Biochemist: What is the target?

Structural biologist: A carbohydrate-binding family 9-like protein from Eubacteriales, possibly just one domain. The site combines a strand edge, nearby loops and a patch of aromatic side chains.

Biochemist: The target's sequence is: MPDFTYPCLPRRADGLPAPDDAVWDGLPEMELVRTETGEAPALRTHVRAFYDPQAAALCLRFLCEDDAVCSDYTQRDDPIYNQDVLEVFLCDAGDLHRYKEFEVSPRNVQFDADIRYRGPHDTTVGLGWDLAGWQTHTRFEPDARRLCSVWRMPLSGMDHAPQPGERWRMNVYRIDHSARGMELSAWSPTGEPNFHVPERFGWVVFR

Our 75-residue starting minibinder is: KPDYELTEETIAKMQELYEELKARVERGEPLPALSELSEEDRLIAQMMMYFYPMLPGPDNEEFAEIVDAILRRSR

Here is the predicted structure of the unmutated complex.
């Protein structure tokens, strides 16, 4: 079994919770590590999630150390993966050959895609796929040296809404650019400077 | 917008485009504007920007910066 399993607790939210909302309190926390090595990154990222079963929505909060943002894109589905970005890869548990990629920039620009993965040299990225109703709010707080992002993801757009106890595959990633260069972080390290390693995805358990 | 396909064929095209652009920089030539690239080369460049972490080679970050500059010059 993979070493990374997130117990995604049920909570209620009427819309997109603010980063300081009490709904985030007491939730299990993911801390990102360097994608290739599993070592501590220069800039730390902490992630909490919950599932709202009434709305069929997965909610996440990213709290990221950050000293400067590199983010110039402004349009939905712009290539935000070329700059600072937060990413979630999400797969229902049945088939690691198909998963969804979700990205949000420090300017709150969204990118999503449907991935058909048959191997590192046989991958199709479906750019026309969009998660309906996906809400995000992202704010860089330079005085606090912090980037905050909150997401609300209606999972009915994924094929089905998960049932209690159901397990999906997930990984969480960050790209940050600084004077030290580009840093790649992951919840479950992939062992290479590459996010498309589905056999290394962790598990999310919808409690 | 067209899907991206990462295959042995498109990897070869990405490497070929990279070598051409790197040679221009080494000769001190300006990078081409996006309008100077064929439709196929524009798509290859966009795919390279997405797939560069999966590509072999120590120059991936430098390559990504070169291609991004070309894509932005069409503004």
């Amino acid at each position: 079994m993979p070493d990374f399993t997130y117990p995604c607790l049920p909570r209620r939210a009427d819309g997109l919770p603010a980063p300081d909302d009490a709904v985030w309190d007491g939730l299990p926390e993911m801390e990102l590590v360097r994608t290739e090595t599993g070592e501590a990154p220069a800039l730390r990222t902490h992630v909490r999630a919950f599932y709202d079963p009434q709305a069929a929505a997965l909610c996440l909060r990213f709290l990221c150390e950050d000293d400067a943002v590199c983010s110039d894109y402004t349009q939905r589905d712009d290539p935000i993966y070329n700059q600072d970005v937060l990413e979630v890869f999400l797969c229902d548990a049945g088939d690691l050959h198909r998963y969804k990629e979700f990205e949000v920039s420090p300017r709150n620009v969204q990118f999503d895609a449907d991935i058909r993965y048959r191997g590192p040299h046989d991958t199709t990225v479906g750019l026309g796929w969009d998660l309906a109703g996906w809400q995000t709010h992202t704010r860089f707080e330079p005085d606090a040296r912090r980037l905050c992002s909150v997401w609300r993801m209606p999972l009915s757009g994924m094929d089905h809404a998960p049932q209690p106890g159901e397990r999906w595959r997930m990984n969480v990633y960050r790209i940050d650019h600084s004077a030290r260069g580009m840093e790649l972080s992951a919840w479950s390290p992939t062992g290479e400077p590459n996010f498309h390693v589905p056999e290394r995805f962790g598990w999310v358990v919808f409690r | 917008k067209p899907d991206y396909e990462l295959t042995e064929e498109t990897i070869a095209k990405m490497q070929e485009l990279y070598e051409e652009l790197k040679a221009r920089v080494e000769r001190g030539e300006p990078l081409p504007a996006l309008s100077e690239l064929s439709e196929e080369d524009r798509l290859i460049a966009q795919m390279m920007m997405y797939f560069y972490p999966m590509l072999p080679g120590p120059d991936n970050e430098e390559f990504a910066e070169i291609v991004d500059a070309i894509l932005r010059r069409s503004r």

How do they meet?

Structural biologist: Structures and outcomes are all computed, with binding changes reflecting a prediction model's assessment of each interface. Binder Y4 and L6 pair backbones with the target strand from D122 to V125. Binder Y50 nestles among target Y81, F111 and V125 and hydrogen-bonds to E101 and H196. Each round mutates the baseline, the best binder so far.

Biochemist: First, E to R at positions 5 and 8?

Structural biologist: These glutamates hydrogen-bond to target T124 and H121, respectively. Predicted affinity falls sharply. Neither arginine keeps the bond, so lost bonds or reversed charge may be responsible.

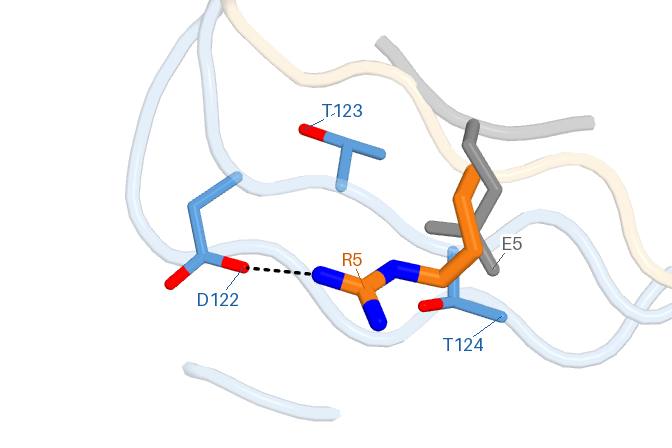
E to R at position 5 beside target D122, T123 and T124, with the old side chain gray, the new orange and target residues blue. The close-ups each come from a single predicted structure, whose polar contacts are dashed; the text counts only contacts that most of the models share.

Biochemist: E to V at position 8, with Y to L at position 52?

Structural biologist: E8 bonds to target H121, and Y52 grazes target M182. The pair is predicted to impair binding. Valine cannot keep that bond and leucine makes no steady contact; either could matter.

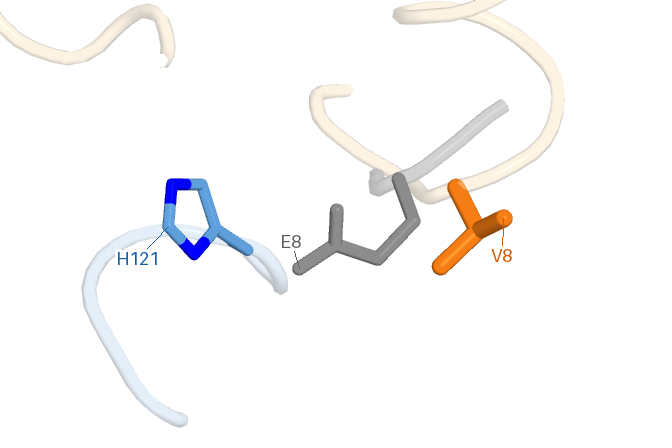
E to V at position 8, with target H121.

Biochemist: E to V at position 5, M to S at position 54 and L to I at position 71?

Structural biologist: E5 bonds to target T124, M54 rests against target N194 and H196, and L71 has no regular partner. This is a better predicted binder and becomes the baseline. V5 loses its bond, but S54 gains a backbone hydrogen bond to target P193, and I71 brushes target Y73. Perhaps the smaller serine lets the backbones approach.

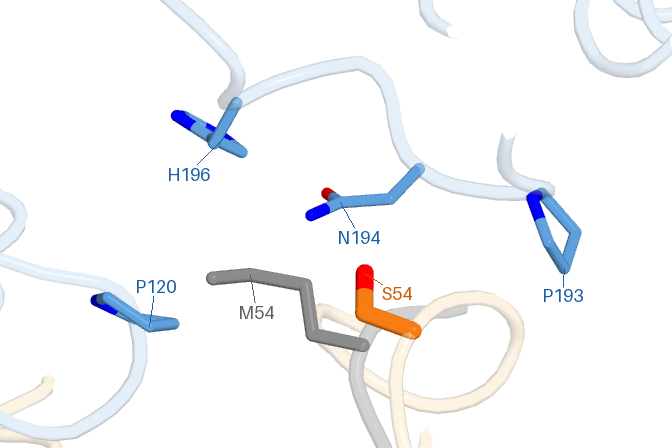
M to S at position 54, with target P120, P193, N194 and H196.

Biochemist: Y to I at position 4, P to Q at position 53 and D to Q at position 68?

Structural biologist: On the target, Y4 lies against V125 and L127 and now hydrogen-bonds to Y81; P53 skims M182, L184 and P193. D68 has no steady contact. Predicted affinity falls. Q68 bonds to target N82's backbone and Q53 makes only glancing contact. I4 keeps the strand pairing but loses the Y81 bond, a possible cost.

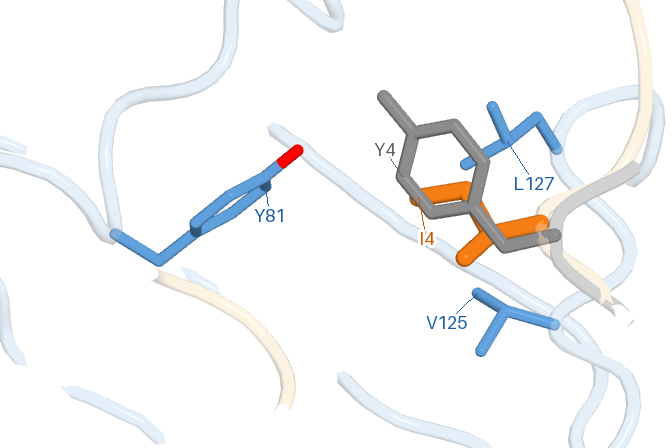
Y to I at position 4, with target Y81, V125 and L127.

Biochemist: Y to I at position 4, with T to H at position 7?

Structural biologist: Y4 sits as before, and T7 grazes target H121. These are predicted to destabilize the complex. H7 adds little, while the Y81 bond and binder E8's hold on H121 disappear, suggesting a loosened strand region.

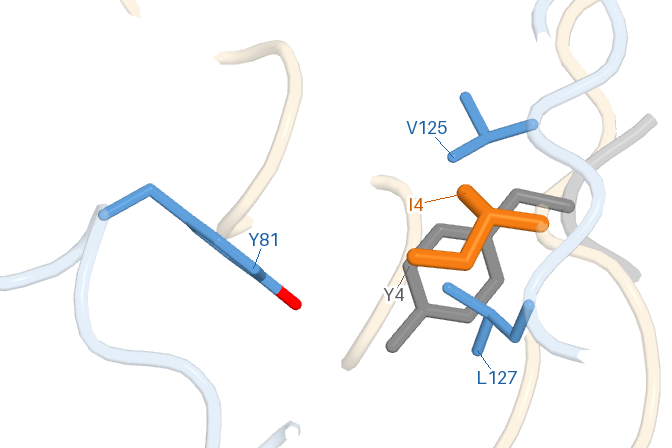
Y to I at position 4, beside target Y81, V125 and L127.

Biochemist: Y to I at position 4, with M to R at position 47?

Structural biologist: M47, unlike Y4, has no steady target contact. The result is a far poorer predicted binder. I4 again lacks the Y81 bond, and R47 finds no partner. Its charge might disturb the helix carrying binder Y50.

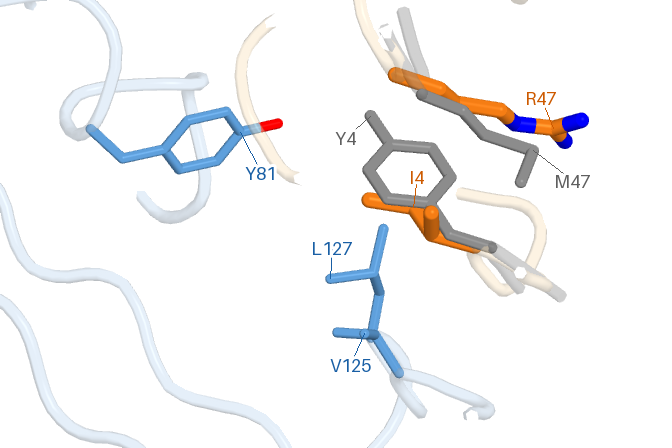
Y to I at position 4 and M to R at position 47, with target Y81, V125 and L127.

Biochemist: Y to K at position 4 and Y to W at position 50?

Structural biologist: Both tyrosines contact target V125 and Y81, and Y50 bonds to target E101 and H196. Predicted affinity plunges, and the model cannot place the binder reliably. Tryptophan is bulkier and lacks the hydroxyl, while lysine brings charge to a greasy surface, but these explanations are guesses.

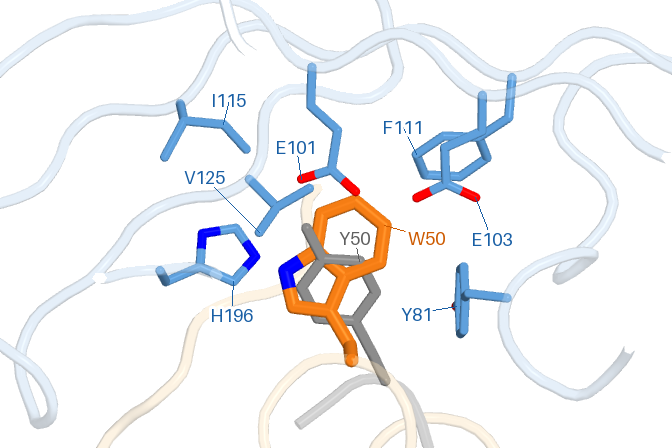
Y to W at position 50, with target Y81, E101, E103, F111, I115, V125 and H196.

Biochemist: Y to L at position 4, P to Q at position 53 and R to Q at position 75?

Structural biologist: Y4 and P53 sit as before, and R75 hydrogen-bonds to target Y73. The set is predicted to be harmful. Q53 touches the target only lightly, Q75 loses its bond, and L4 cannot bond to target Y81. Greasiness alone may not replace tyrosine.

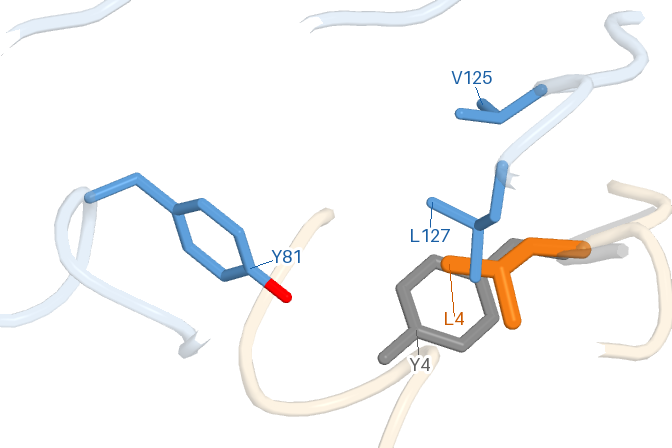
Y to L at position 4, with target Y81, V125 and L127.

Biochemist: E to D at position 8, with R to Q at position 75?

Structural biologist: These bond to target H121 and Y73, respectively. Predicted affinity is about level, so the baseline stays. D8 keeps its bond and Q75 still leans on Y73, suggesting arginine's bond is dispensable here.

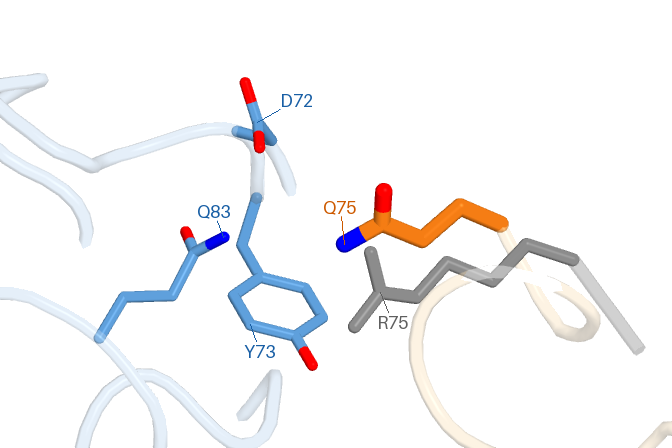
R to Q at position 75, with target D72, Y73 and Q83.

Biochemist: P to V at position 58 and I to V at position 66?

Structural biologist: Neither touches the target steadily. The pair is predicted to improve binding and is carried forward. The valines make no steady contact either, though binder P53 settles against target M182 and binder P56 against target H121. Any effect is probably indirect.

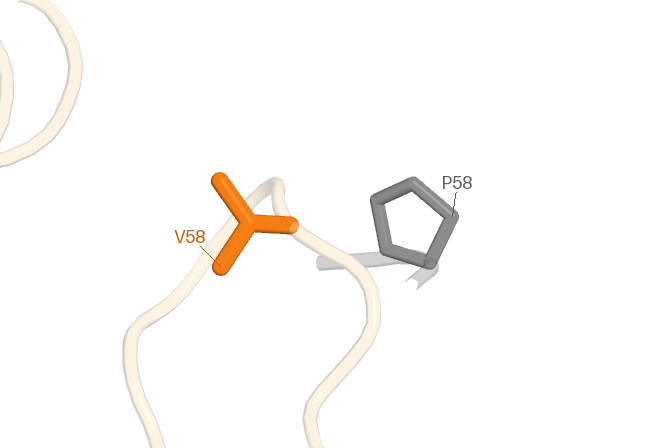
P to V at position 58, with the old binder laid onto the new pose and no target residue close enough to draw.

Biochemist: P to Q at position 53, with E to N at position 61?

Structural biologist: P53 now rests on target M182 and P193, while E61 has no regular partner. Predicted affinity rises, giving a new baseline. Q53 lies against target N194 and F195 and bonds to F195's backbone; N61 bonds to target M182's backbone. Amides suit exposed backbone groups. Q53 lacks this bond in the earlier rounds, so its surroundings probably matter.

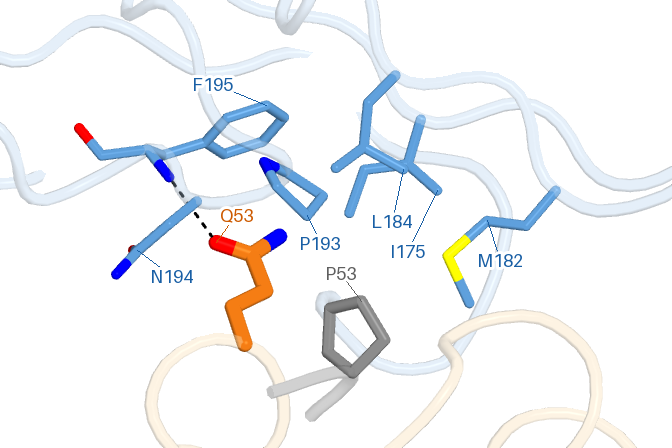
P to Q at position 53, with target I175, M182, L184, P193, N194 and F195.

Biochemist: P to E at position 2, I to L at position 11 and M to R at position 47?

Structural biologist: P2 grazes target L127, I11 sits against target H121, and M47 has no steady contact. These are predicted to impair binding severely. The replacements keep similar contacts, but backbone bonds from binder L6 to target D122 and binder M49 to target N82 vanish, suggesting a shifted fit.

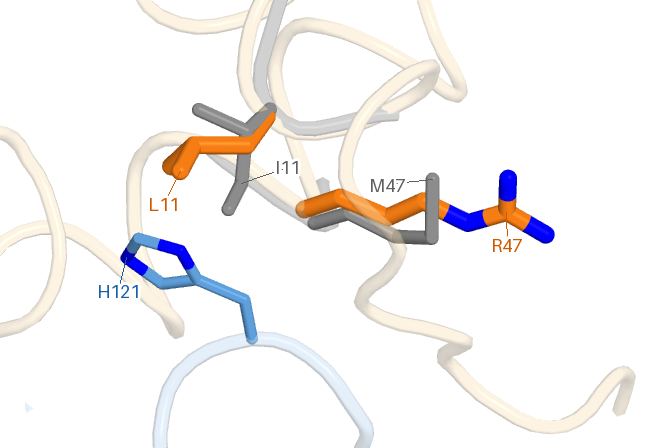
I to L at position 11 and M to R at position 47, with target H121.

Biochemist: E to P at position 8 and D to Q at position 68?

Structural biologist: E8 bonds to target H121; D68 has no steady contact. The pair is predicted to be harmless, with no gain, and is not kept. P8 touches H121 without bonding, while Q68 bonds to target N82 and Q83, possibly compensating.

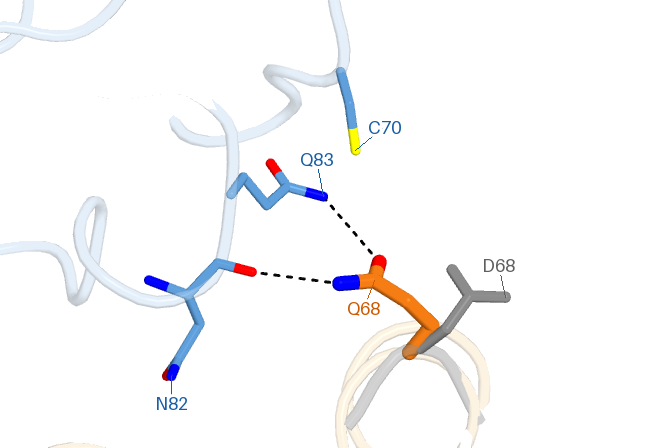
D to Q at position 68, with target C70, N82 and Q83.

Biochemist: Y to I at position 4, with R to Q at position 75?

Structural biologist: Y4 contacts target V125 and L127, now without the Y81 bond, and R75 forms a salt bridge with target D72. Predicted affinity drops steeply. I4 keeps its contacts, but the salt bridge goes, as does binder Q53's bond to target F195. Tyrosine's ring may matter beyond its hydroxyl, and R75 may count for more in this baseline.

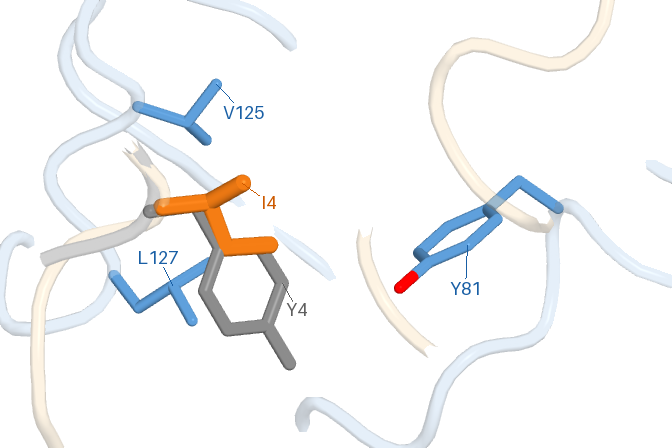
Y to I at position 4, near target Y81, V125 and L127.

Biochemist: M to R at position 47 and D to Q at position 68?

Structural biologist: Neither has a regular target partner. Together they are predicted to destabilize the complex greatly. Q68 bonds to target N82 and Q83, as in the round with unchanged predicted affinity. Suspicion therefore falls on R47, which only skims target Y81, N82 and L127.

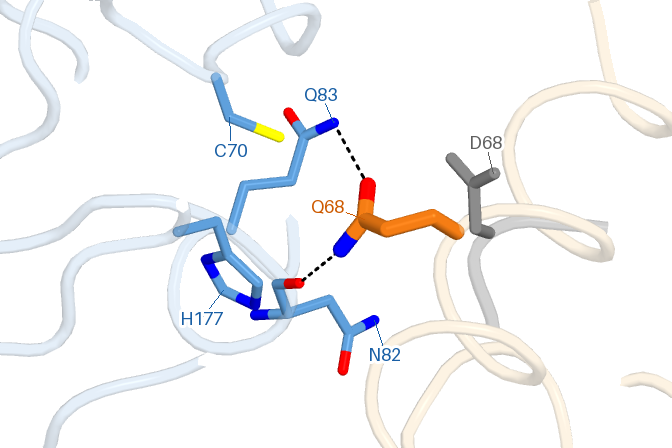
D to Q at position 68, with target C70, N82, Q83 and H177.

Biochemist: P to E at position 2 and M to R at position 47?

Structural biologist: P2 grazes target L127; M47 has no steady contact. This is a poorer predicted binder, though the nearly unchanged contacts don't explain why. The loss is smaller than with L11 included, suggesting isoleucine suits position 11 better.

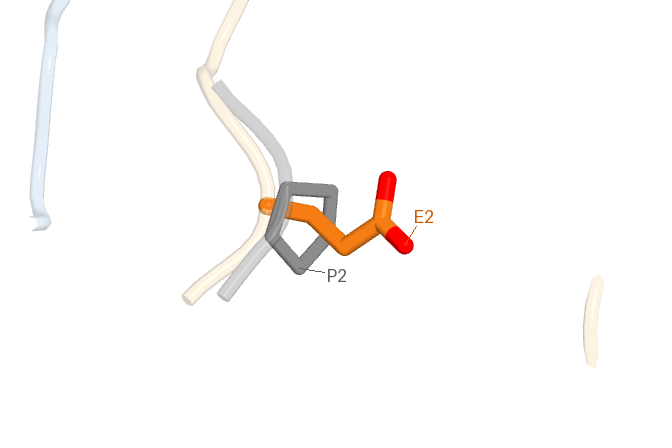
P to E at position 2, with no target residue close enough to draw.

Biochemist: M to R at position 47, with N to L at position 60?

Structural biologist: M47 is as before, and N60 lies against target M182. Predicted affinity falls heavily. L60 also reaches target L184, but R47 merely brushes the target and binder Y50 loses target F111, possibly signalling a disturbed helix.

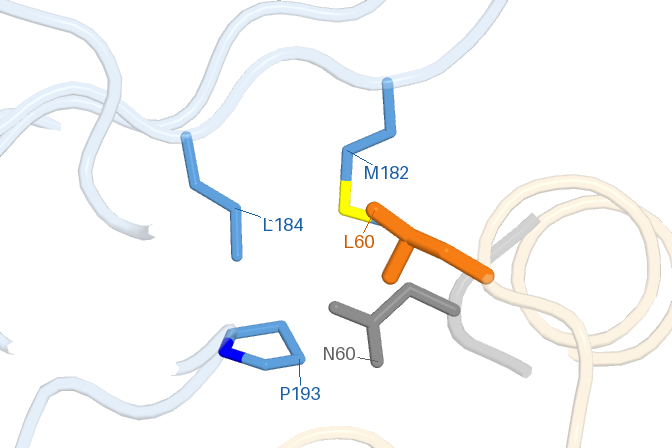
N to L at position 60, with target M182, L184 and P193.

Biochemist: Which design comes out best?

Structural biologist: The baseline from round eleven, a far better predicted binder than the start, with a confidently modelled interface. It carries V5, Q53, S54, V58, N61, V66 and I71: KPDYVLTEETIAKMQELYEELKARVERGEPLPALSELSEEDRLIAQMMMYFYQSLPGVDNNEFAEVVDAIIRRSR

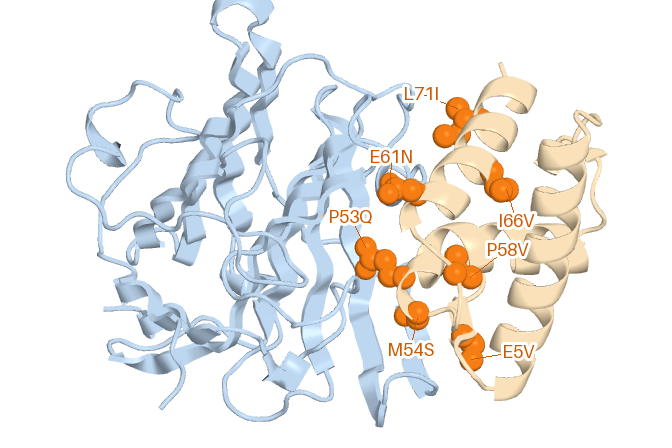
The final complex, with the target pale blue, the binder pale orange and side chains differing from the start as orange spheres.

Biochemist: So what does this target want?

Structural biologist: The predictions favor a binder strand pairing with target D122 to V125, with tyrosine at position 4, and another tyrosine at position 50 bonding to target E101 and H196. Binder L6 and I11 supply greasy contact with target H121, while position 8 tolerates an acid or proline. Amides at positions 53 and 61 reach the target's backbone at F195 and M182, and R75 pairs with target D72.

They disfavor replacing Y4, putting arginine at position 47, or putting arginines at both 5 and 8. Mutations always come in groups here, so individual credit remains an inference.